Side-chain replacements in a minibinder against a DUF7768 domain

A surface that mixes aromatic rings with charged side chains poses a double problem: a binder has to cover the nonpolar parts while leaving nearby charges with water or a suitable partner. The site considered here is such a surface, formed by helices and loops of a DUF7768 domain-containing protein from the Patescibacteria group.

Target sequence, which may be one domain of the protein: MSKIVFTAFARENFYLREYITKFVLEKNHTPLSAFMMFSYFLMDSIERQRLIEANNSLVKISDEVWVFGKISPGVAEEIALAKSLSLKVKYFSIVALNDISSEIRFEETEICENLER

Starting minibinder, 82 residues: MRVLLAREEVVAVYQEGDEAVVIARRRLRKTYSIDIKDELGNTHRVHVYRYLGEIRADLINIDDAYDRRRPRSFRSVRLILE

Predicted structure:
């Protein structure tokens, strides 16, 4: 059964938003991505607290939270909220196969706390 | 002040008004990650990459202390291919 999956990842990985969206779709789930929903211009033009509130609302309507790459402070807050709501949280590392292929893969892992990305 | 960077397939990254302009070669073969500072000292990350056959450029403010109510120095990013 398809689930709504909130995709949590650090701002420095913004360019991966479509890779992550594609990955979740390929797992037969519906991705919910703040970075796909809010453009760069919009994110930079709205008060930070209002964006945080909107982002939290997206987490609250999700069935699961999938975390990609390193856990930034913002991602840590999303994980904490998800756990307070008893949502399932999954962790994925970001794997670049090589520089010349530009192929990006995601591999489920126990936790991503110390990843460089 | 403009930031000029030459890095192989990314020919230049500079500011024109409130736009970050990226000039890249059509034969982009890897992802480029370039950090630039705006005039307020915020660090922005520019990525130039290929996705599904298209070359794209993205820009995002990555400064954790960034105040989103501050005037933005970049409104958009524009990609020019040569």
């Amino acid at each position: 059964m398809s689930k709504i999956v909130f995709t949590a990842f650090a701002r420095e990985n913004f360019y991966l938003r479509e890779y992550i969206t594609k990955f979740v779709l390929e797992k037969n789930h519906t991705p919910l991505s703040a970075f796909m929903m809010f453009s760069y211009f919009l994110m930079d033009s709205i008060e930070r607290q209002r964006l945080i509130e909107a982002n939290n609302s997206l987490v609250k309507i999700s069935d699961e939270v999938w975390v990609f790459g390193k856990i930034s402070p913002g991602v840590a807050e999303e994980i904490a909220l998800a756990k307070s709501l008893s949502l399932k949280v999954k962790y994925f590392s970001i794997v670049a196969l090589n520089d010349i292929s530009s192929e990006i893969r995601f591999e489920e892992t126990e936790i991503c706390e110390n990843l460089e990305r | 002040m403009r930031v000029l960077l030459a890095r192989e397939e990314v020919v230049a990254v500079y500011q024109e008004g409130d736009e970050a302009v990226v000039i890249a070669r059509r034969r982009l073969r890897k992802t480029y990650s370039i950090d630039i500072k705006d005039e307020l000292g915020n660090t922005h990350r520019v990525h130039v990459y290929r996705y599904l056959g298209e070359i794209r450029a993205d820009l995002i403010n990555i400064d954790d202390a960034y105040d989103r109510r501050r005037p933005r120095s970049f409104r958009s990013v524009r990609l020019i291919l040569e």

Every structure and binding outcome below is computed, and none is measured. Each design makes one replacement in the binder and is compared with the best design so far, on which it is built. Only favored replacements are carried forward.

The first design makes Ile60→Leu in strand 5, where isoleucine rests against target Phe14 and Tyr40. The calculation disfavors it. The model cannot place the leucine variant reliably, so there are no new contacts to read. The two side chains are equal in size, which suggests that the position of the branch matters.

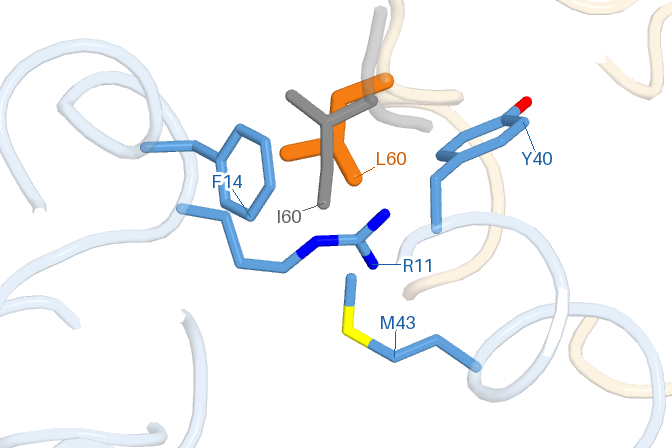
Ile60→Leu, with the old side chain in gray, the new one in orange, and target Arg11, Phe14, Tyr40 and Met43 in blue. Only one of the repeated predictions is pictured each time, with dashes for its possible hydrogen bonds; the description keeps to bonds found in a majority of the models.

Tyr51→Phe removes the hydroxyl from a strand 4 ring that lies against target Glu18 and Tyr19. This is predicted to boost binding greatly, and it is carried forward. Phenylalanine keeps both neighbors and also reaches target Lys22. Elsewhere, binder Arg29 meets target Ile100, binder Leu52 meets target Lys22, and target Tyr40 gains a backbone hydrogen bond from binder Asn61 while losing its hydrogen bond with His44 and its contact with Leu59 of the binder. The hydroxyl may have been costly to bury, and the interface seems to settle differently without it.

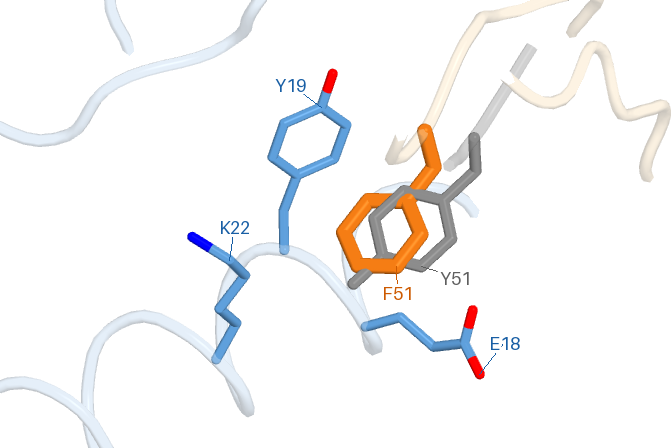
Tyr51→Phe beside target Glu18, Tyr19 and Lys22.

Asp67→Gly strips the side chain from a loop residue that has no lasting contact with the target. Predicted binding is about the same, and aspartate stays. Glycine makes no lasting contact either, so this charge appears to contribute little here.

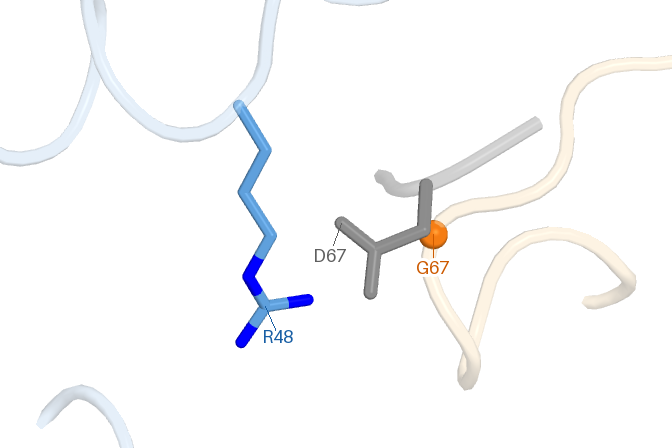
Asp67→Gly, shown with target Arg48.

Ile60→Val shortens the strand 5 side chain that now touches target Arg11, Phe14 and Tyr40. By the model, this design is more likely to bind, and it becomes the best design so far. Valine holds the same partners, and binder Arg72 gains a contact with target Ser45. Valine and isoleucine both branch at the beta carbon, which suits a strand, whereas leucine branches farther out. A compact, beta-branched group probably fits best against these target rings.

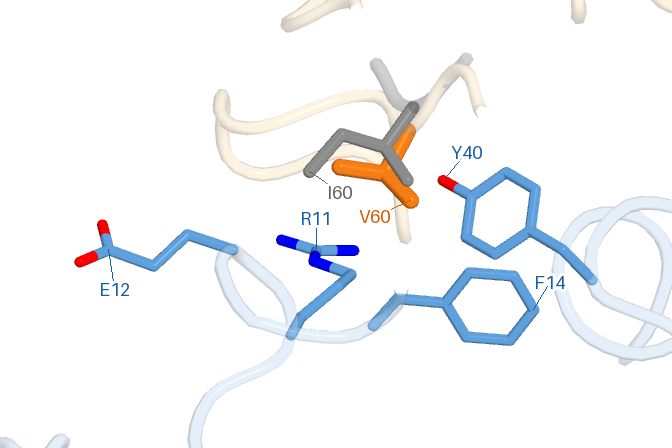
Ile60→Val among target Arg11, Glu12, Phe14 and Tyr40.

With Phe51 and Val60 in the binder, Ser76→Phe puts a ring on strand 6, where serine only grazes target Phe41. The replacement is predicted to diminish binding. The new ring finds no stable partner, while binder Arg75 settles against target Phe41 and binder Arg72 leaves target Ser45. Being near a target aromatic is apparently not enough for stacking, and the added bulk may shift the adjoining binder loop.

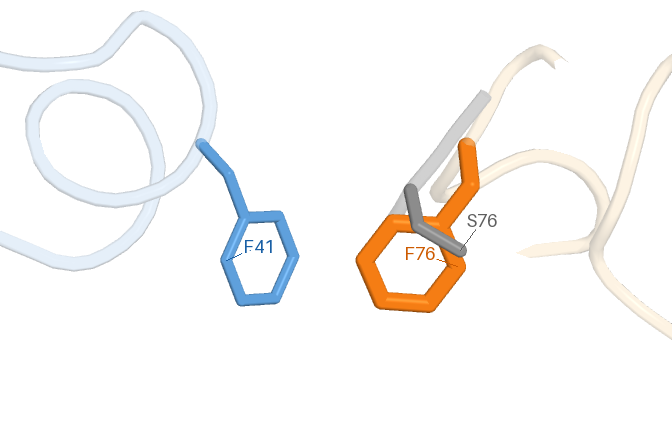
Ser76→Phe, shown with target Phe41.

His47→Tyr enlarges a strand 4 ring that sits against target Tyr15. This design is disfavored by the calculation. Tyrosine keeps that contact and adds a hydrogen bond to the backbone of target Glu12, but binder Val60 loses target Arg11 and binder Arg72 loses target Ser45. The larger ring may push the binder out of position by more than the new bond repays.

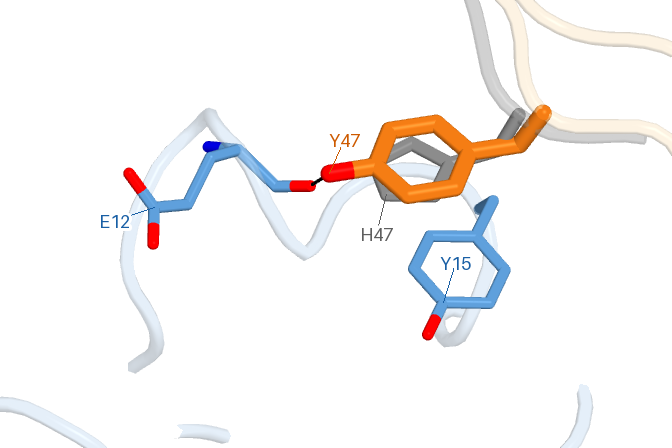
His47→Tyr beside target Glu12 and Tyr15.

Tyr49→Phe alters a strand 4 residue that leans on target Tyr15 and hydrogen-bonds to its backbone. The calculation shows no real preference, so tyrosine is retained. The ring contact survives without the hydrogen bond. Binder Arg27 gains target Ile100, binder Arg29 gains packing and a backbone pairing with target Asp99, and binder Arg72 loses target Ser45. Either the hydroxyl matters little or the gains offset its loss.

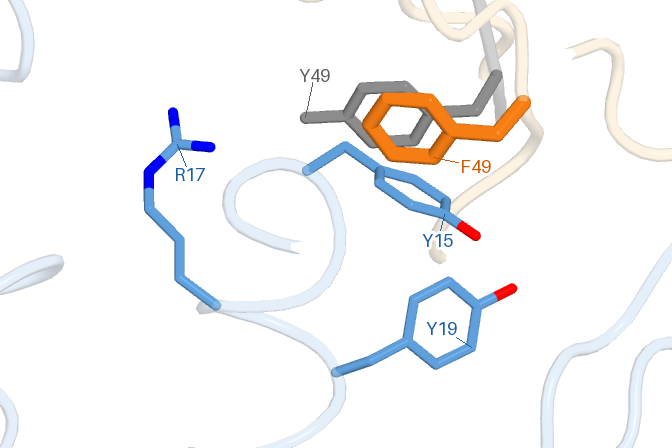
Tyr49→Phe with target Tyr15, Arg17 and Tyr19.

Phe51→Leu substitutes an aliphatic group for the ring that touches target Glu18, Tyr19 and Lys22. The result is far less likely to bind, by the model. Leucine still reaches target Glu18 and Tyr19 but misses Lys22, and binder Arg72 parts from target Ser45. Hydrophobicity alone seems insufficient, and the broad, flat face of phenylalanine probably covers this helix better.

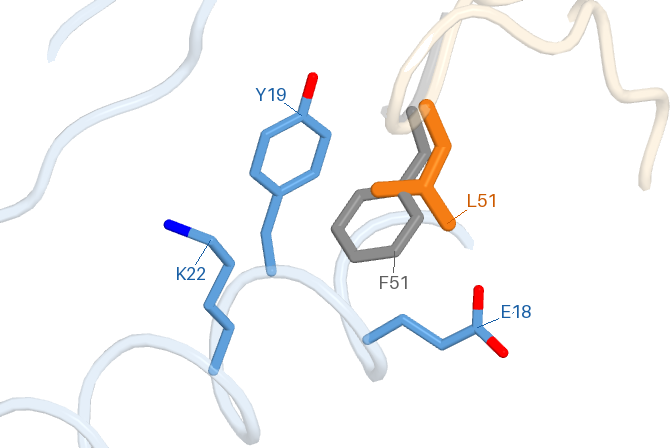
Leucine in place of binder Phe51, with target Glu18, Tyr19 and Lys22.

His47→Phe exchanges the polar ring against target Tyr15 for a nonpolar one. The calculation strongly disfavors it. Phenylalanine still touches target Tyr15, but binder Thr31 no longer does. Since tyrosine also fares poorly here, the small size and polarity of histidine may both count, with tyrosine's hydrogen bond perhaps softening its penalty.

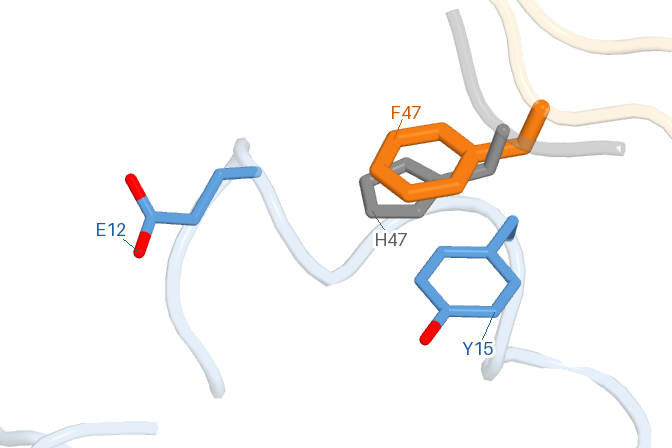
His47→Phe next to target Glu12 and Tyr15.

Arg56→Glu reverses the charge of a strand 5 residue that forms a salt bridge with target Glu18. Binding is predicted to diminish. The new carboxylate lies close to that of the target, so the likely cause is an attraction turned into a repulsion.

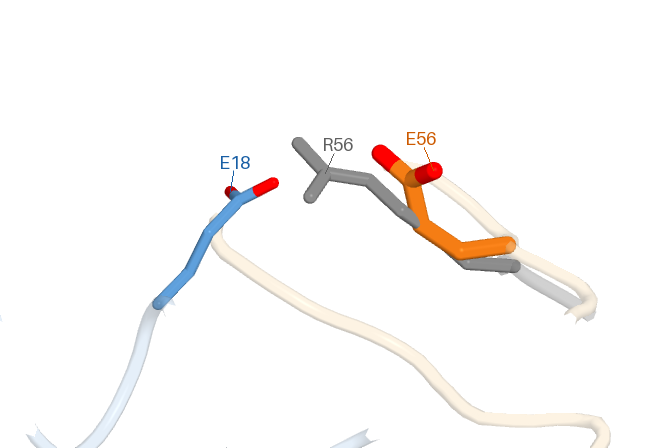
Arg56→Glu and target Glu18.

Tyr49→Glu puts an acid in place of the ring that contacts target Tyr15 and bonds to its backbone. By the model, this design is much less likely to bind. No dependable bound arrangement emerges, so its contacts are unknown. Because phenylalanine is tolerated here, the cost plausibly comes from losing the ring, burying a charge, or both.

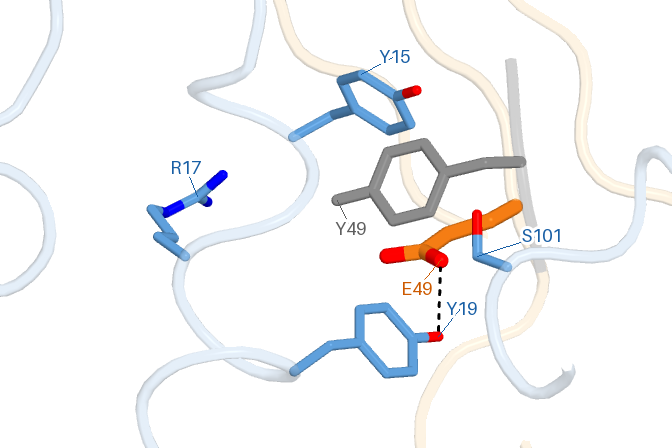
Tyr49→Glu with target Tyr15, Arg17, Tyr19 and Ser101.

Ser76→Thr adds a methyl group to the serine at the fringe of target Phe41. It is disfavored by the calculation. Threonine makes no persistent target contact, and again binder Arg75 gains target Phe41 as binder Arg72 loses target Ser45. Both larger residues produce the same shift, which suggests that this position is best kept small.

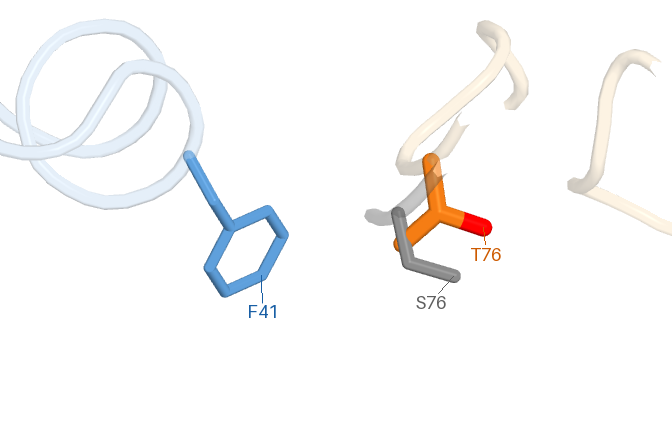
Threonine in place of binder Ser76, with target Phe41.

Ala65→Asn places an amide in a loop where alanine just brushes target Arg11. The design is about as likely to bind as before, by the model, and alanine stays. Asparagine does not engage the target and probably faces solvent.

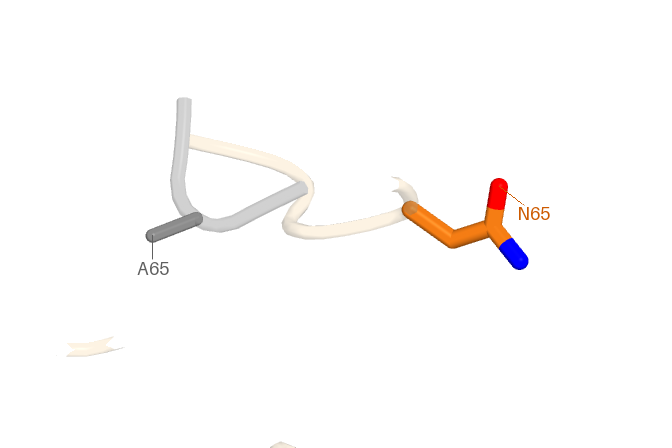
Ala65→Asn, with the old binder laid onto the new pose and no target residue near enough to draw.

Arg45→His changes the strand 4 residue that makes a salt bridge with target Glu12. The replacement is predicted to diminish binding. Histidine touches the glutamate but forms no salt bridge, and binder Arg72 gains a hydrogen bond to the backbone of target Asp44. A shorter, mostly neutral side chain presumably cannot stand in for the charge pair.

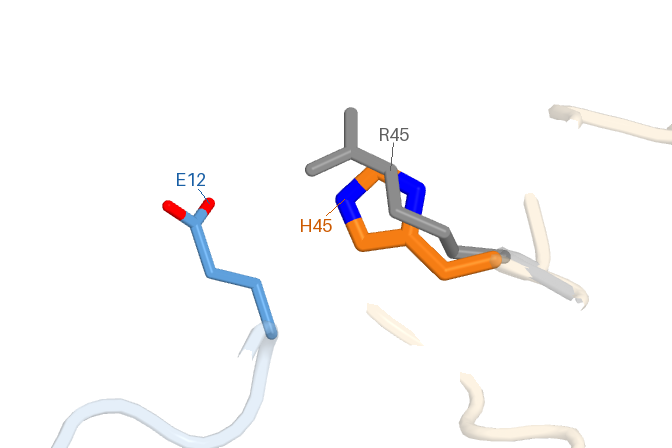
Arg45→His beside target Glu12.

Thr31→Ile makes a loop residue that touches target Tyr15 larger and nonpolar. The calculation favors it, and it joins Phe51 and Val60 in the best design so far. Isoleucine keeps target Tyr15, reaches target Asp99, Ile100, Ser101 and Ile104, and pairs its backbone with that of Asp99. The backbones of binder Arg29 and Arg50 now hydrogen-bond to target Ser101, and binder Tyr49 gains target Tyr19, although binder Phe51 loses target Lys22. The added nonpolar surface likely holds the target loop close enough for the backbones to pair.

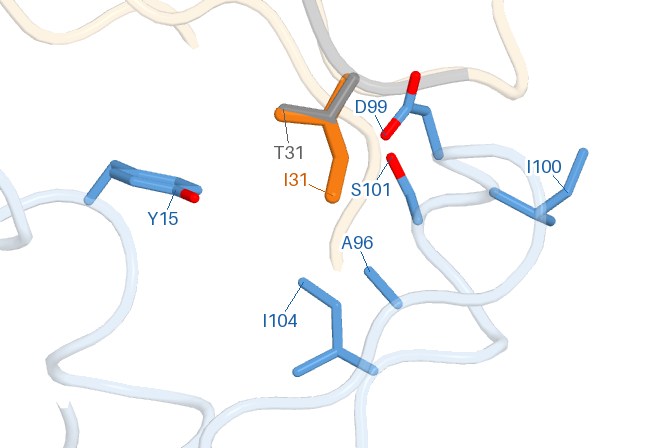
Thr31→Ile among target Tyr15, Ala96, Asp99, Ile100, Ser101 and Ile104.

Arg72→Glu reverses a loop charge. The arginine forms a salt bridge with target Asp44, hydrogen-bonds to the backbone of target Phe41 and touches target Ser45. Predicted binding is essentially unchanged, and arginine is kept. Glutamate lies against the like-charged target Asp44, while binder Asp67 gains a salt bridge with target Arg48. The loop may be flexible enough to trade one charge pair for another.

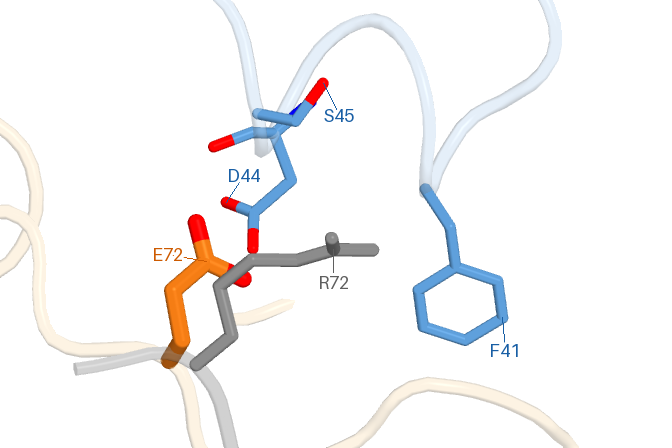
Arg72→Glu with target Phe41, Asp44 and Ser45.

Arg75→Leu makes a loop residue nonpolar where it only skims target Phe41. The calculation neither favors nor disfavors it, and it is not carried forward. Leucine's contact is just as marginal, so the position probably lies too far out to bury much surface.

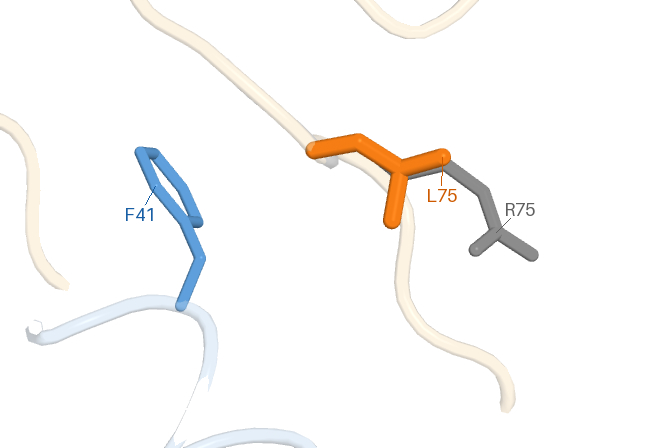
Arg75→Leu, shown with target Phe41.

Arg29→His changes a loop residue whose backbone hydrogen-bonds to target Ser101. Predicted binding holds level, and arginine remains. Histidine makes the same bonds, as might be expected of an interaction that runs through the main chain.

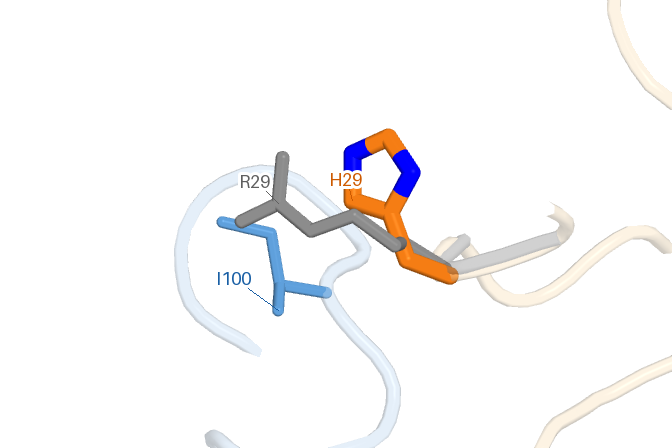
Arg29→His, shown with target Ile100.

The best design overall carries Thr31→Ile, Tyr51→Phe and Ile60→Val. By the model it is far more likely to bind than the starting design, and its interface is predicted with confidence.

Final sequence: MRVLLAREEVVAVYQEGDEAVVIARRRLRKIYSIDIKDELGNTHRVHVYRFLGEIRADLVNIDDAYDRRRPRSFRSVRLILE

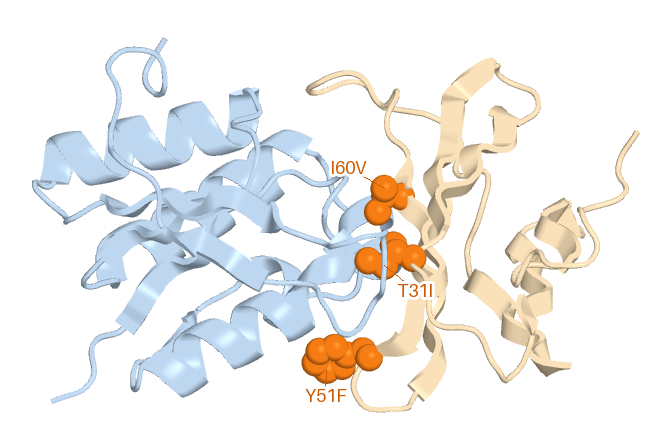
The whole final complex, with the target in pale blue, the binder in pale orange and the side chains that differ from the start as orange spheres.

The predictions favor a binder whose strands 4 and 5 cover the target's aromatic residues with closely fitted side chains. They prefer phenylalanine at binder position 51 against target Glu18 and Tyr19, and a small beta-branched valine at 60 against target Phe14 and Tyr40. Around target Tyr15 they favor histidine at 47, tyrosine or phenylalanine at 49, and isoleucine at loop position 31, which also engages the target loop from Asp99 to Ile104. Arginines at binder positions 45 and 56 supply the preferred partners for target Glu12 and Glu18.

The calculation argues against leucine at binder position 51 or 60, a larger ring at 47, an acid at 49 or 56, loss of the positive charge at 45, and added bulk at 76. Binder loop positions 29, 65, 67, 72 and 75 each tolerate the one replacement tried, with no predicted gain. The predicted gains come from modest changes in shape and polarity at residues that already touch the target.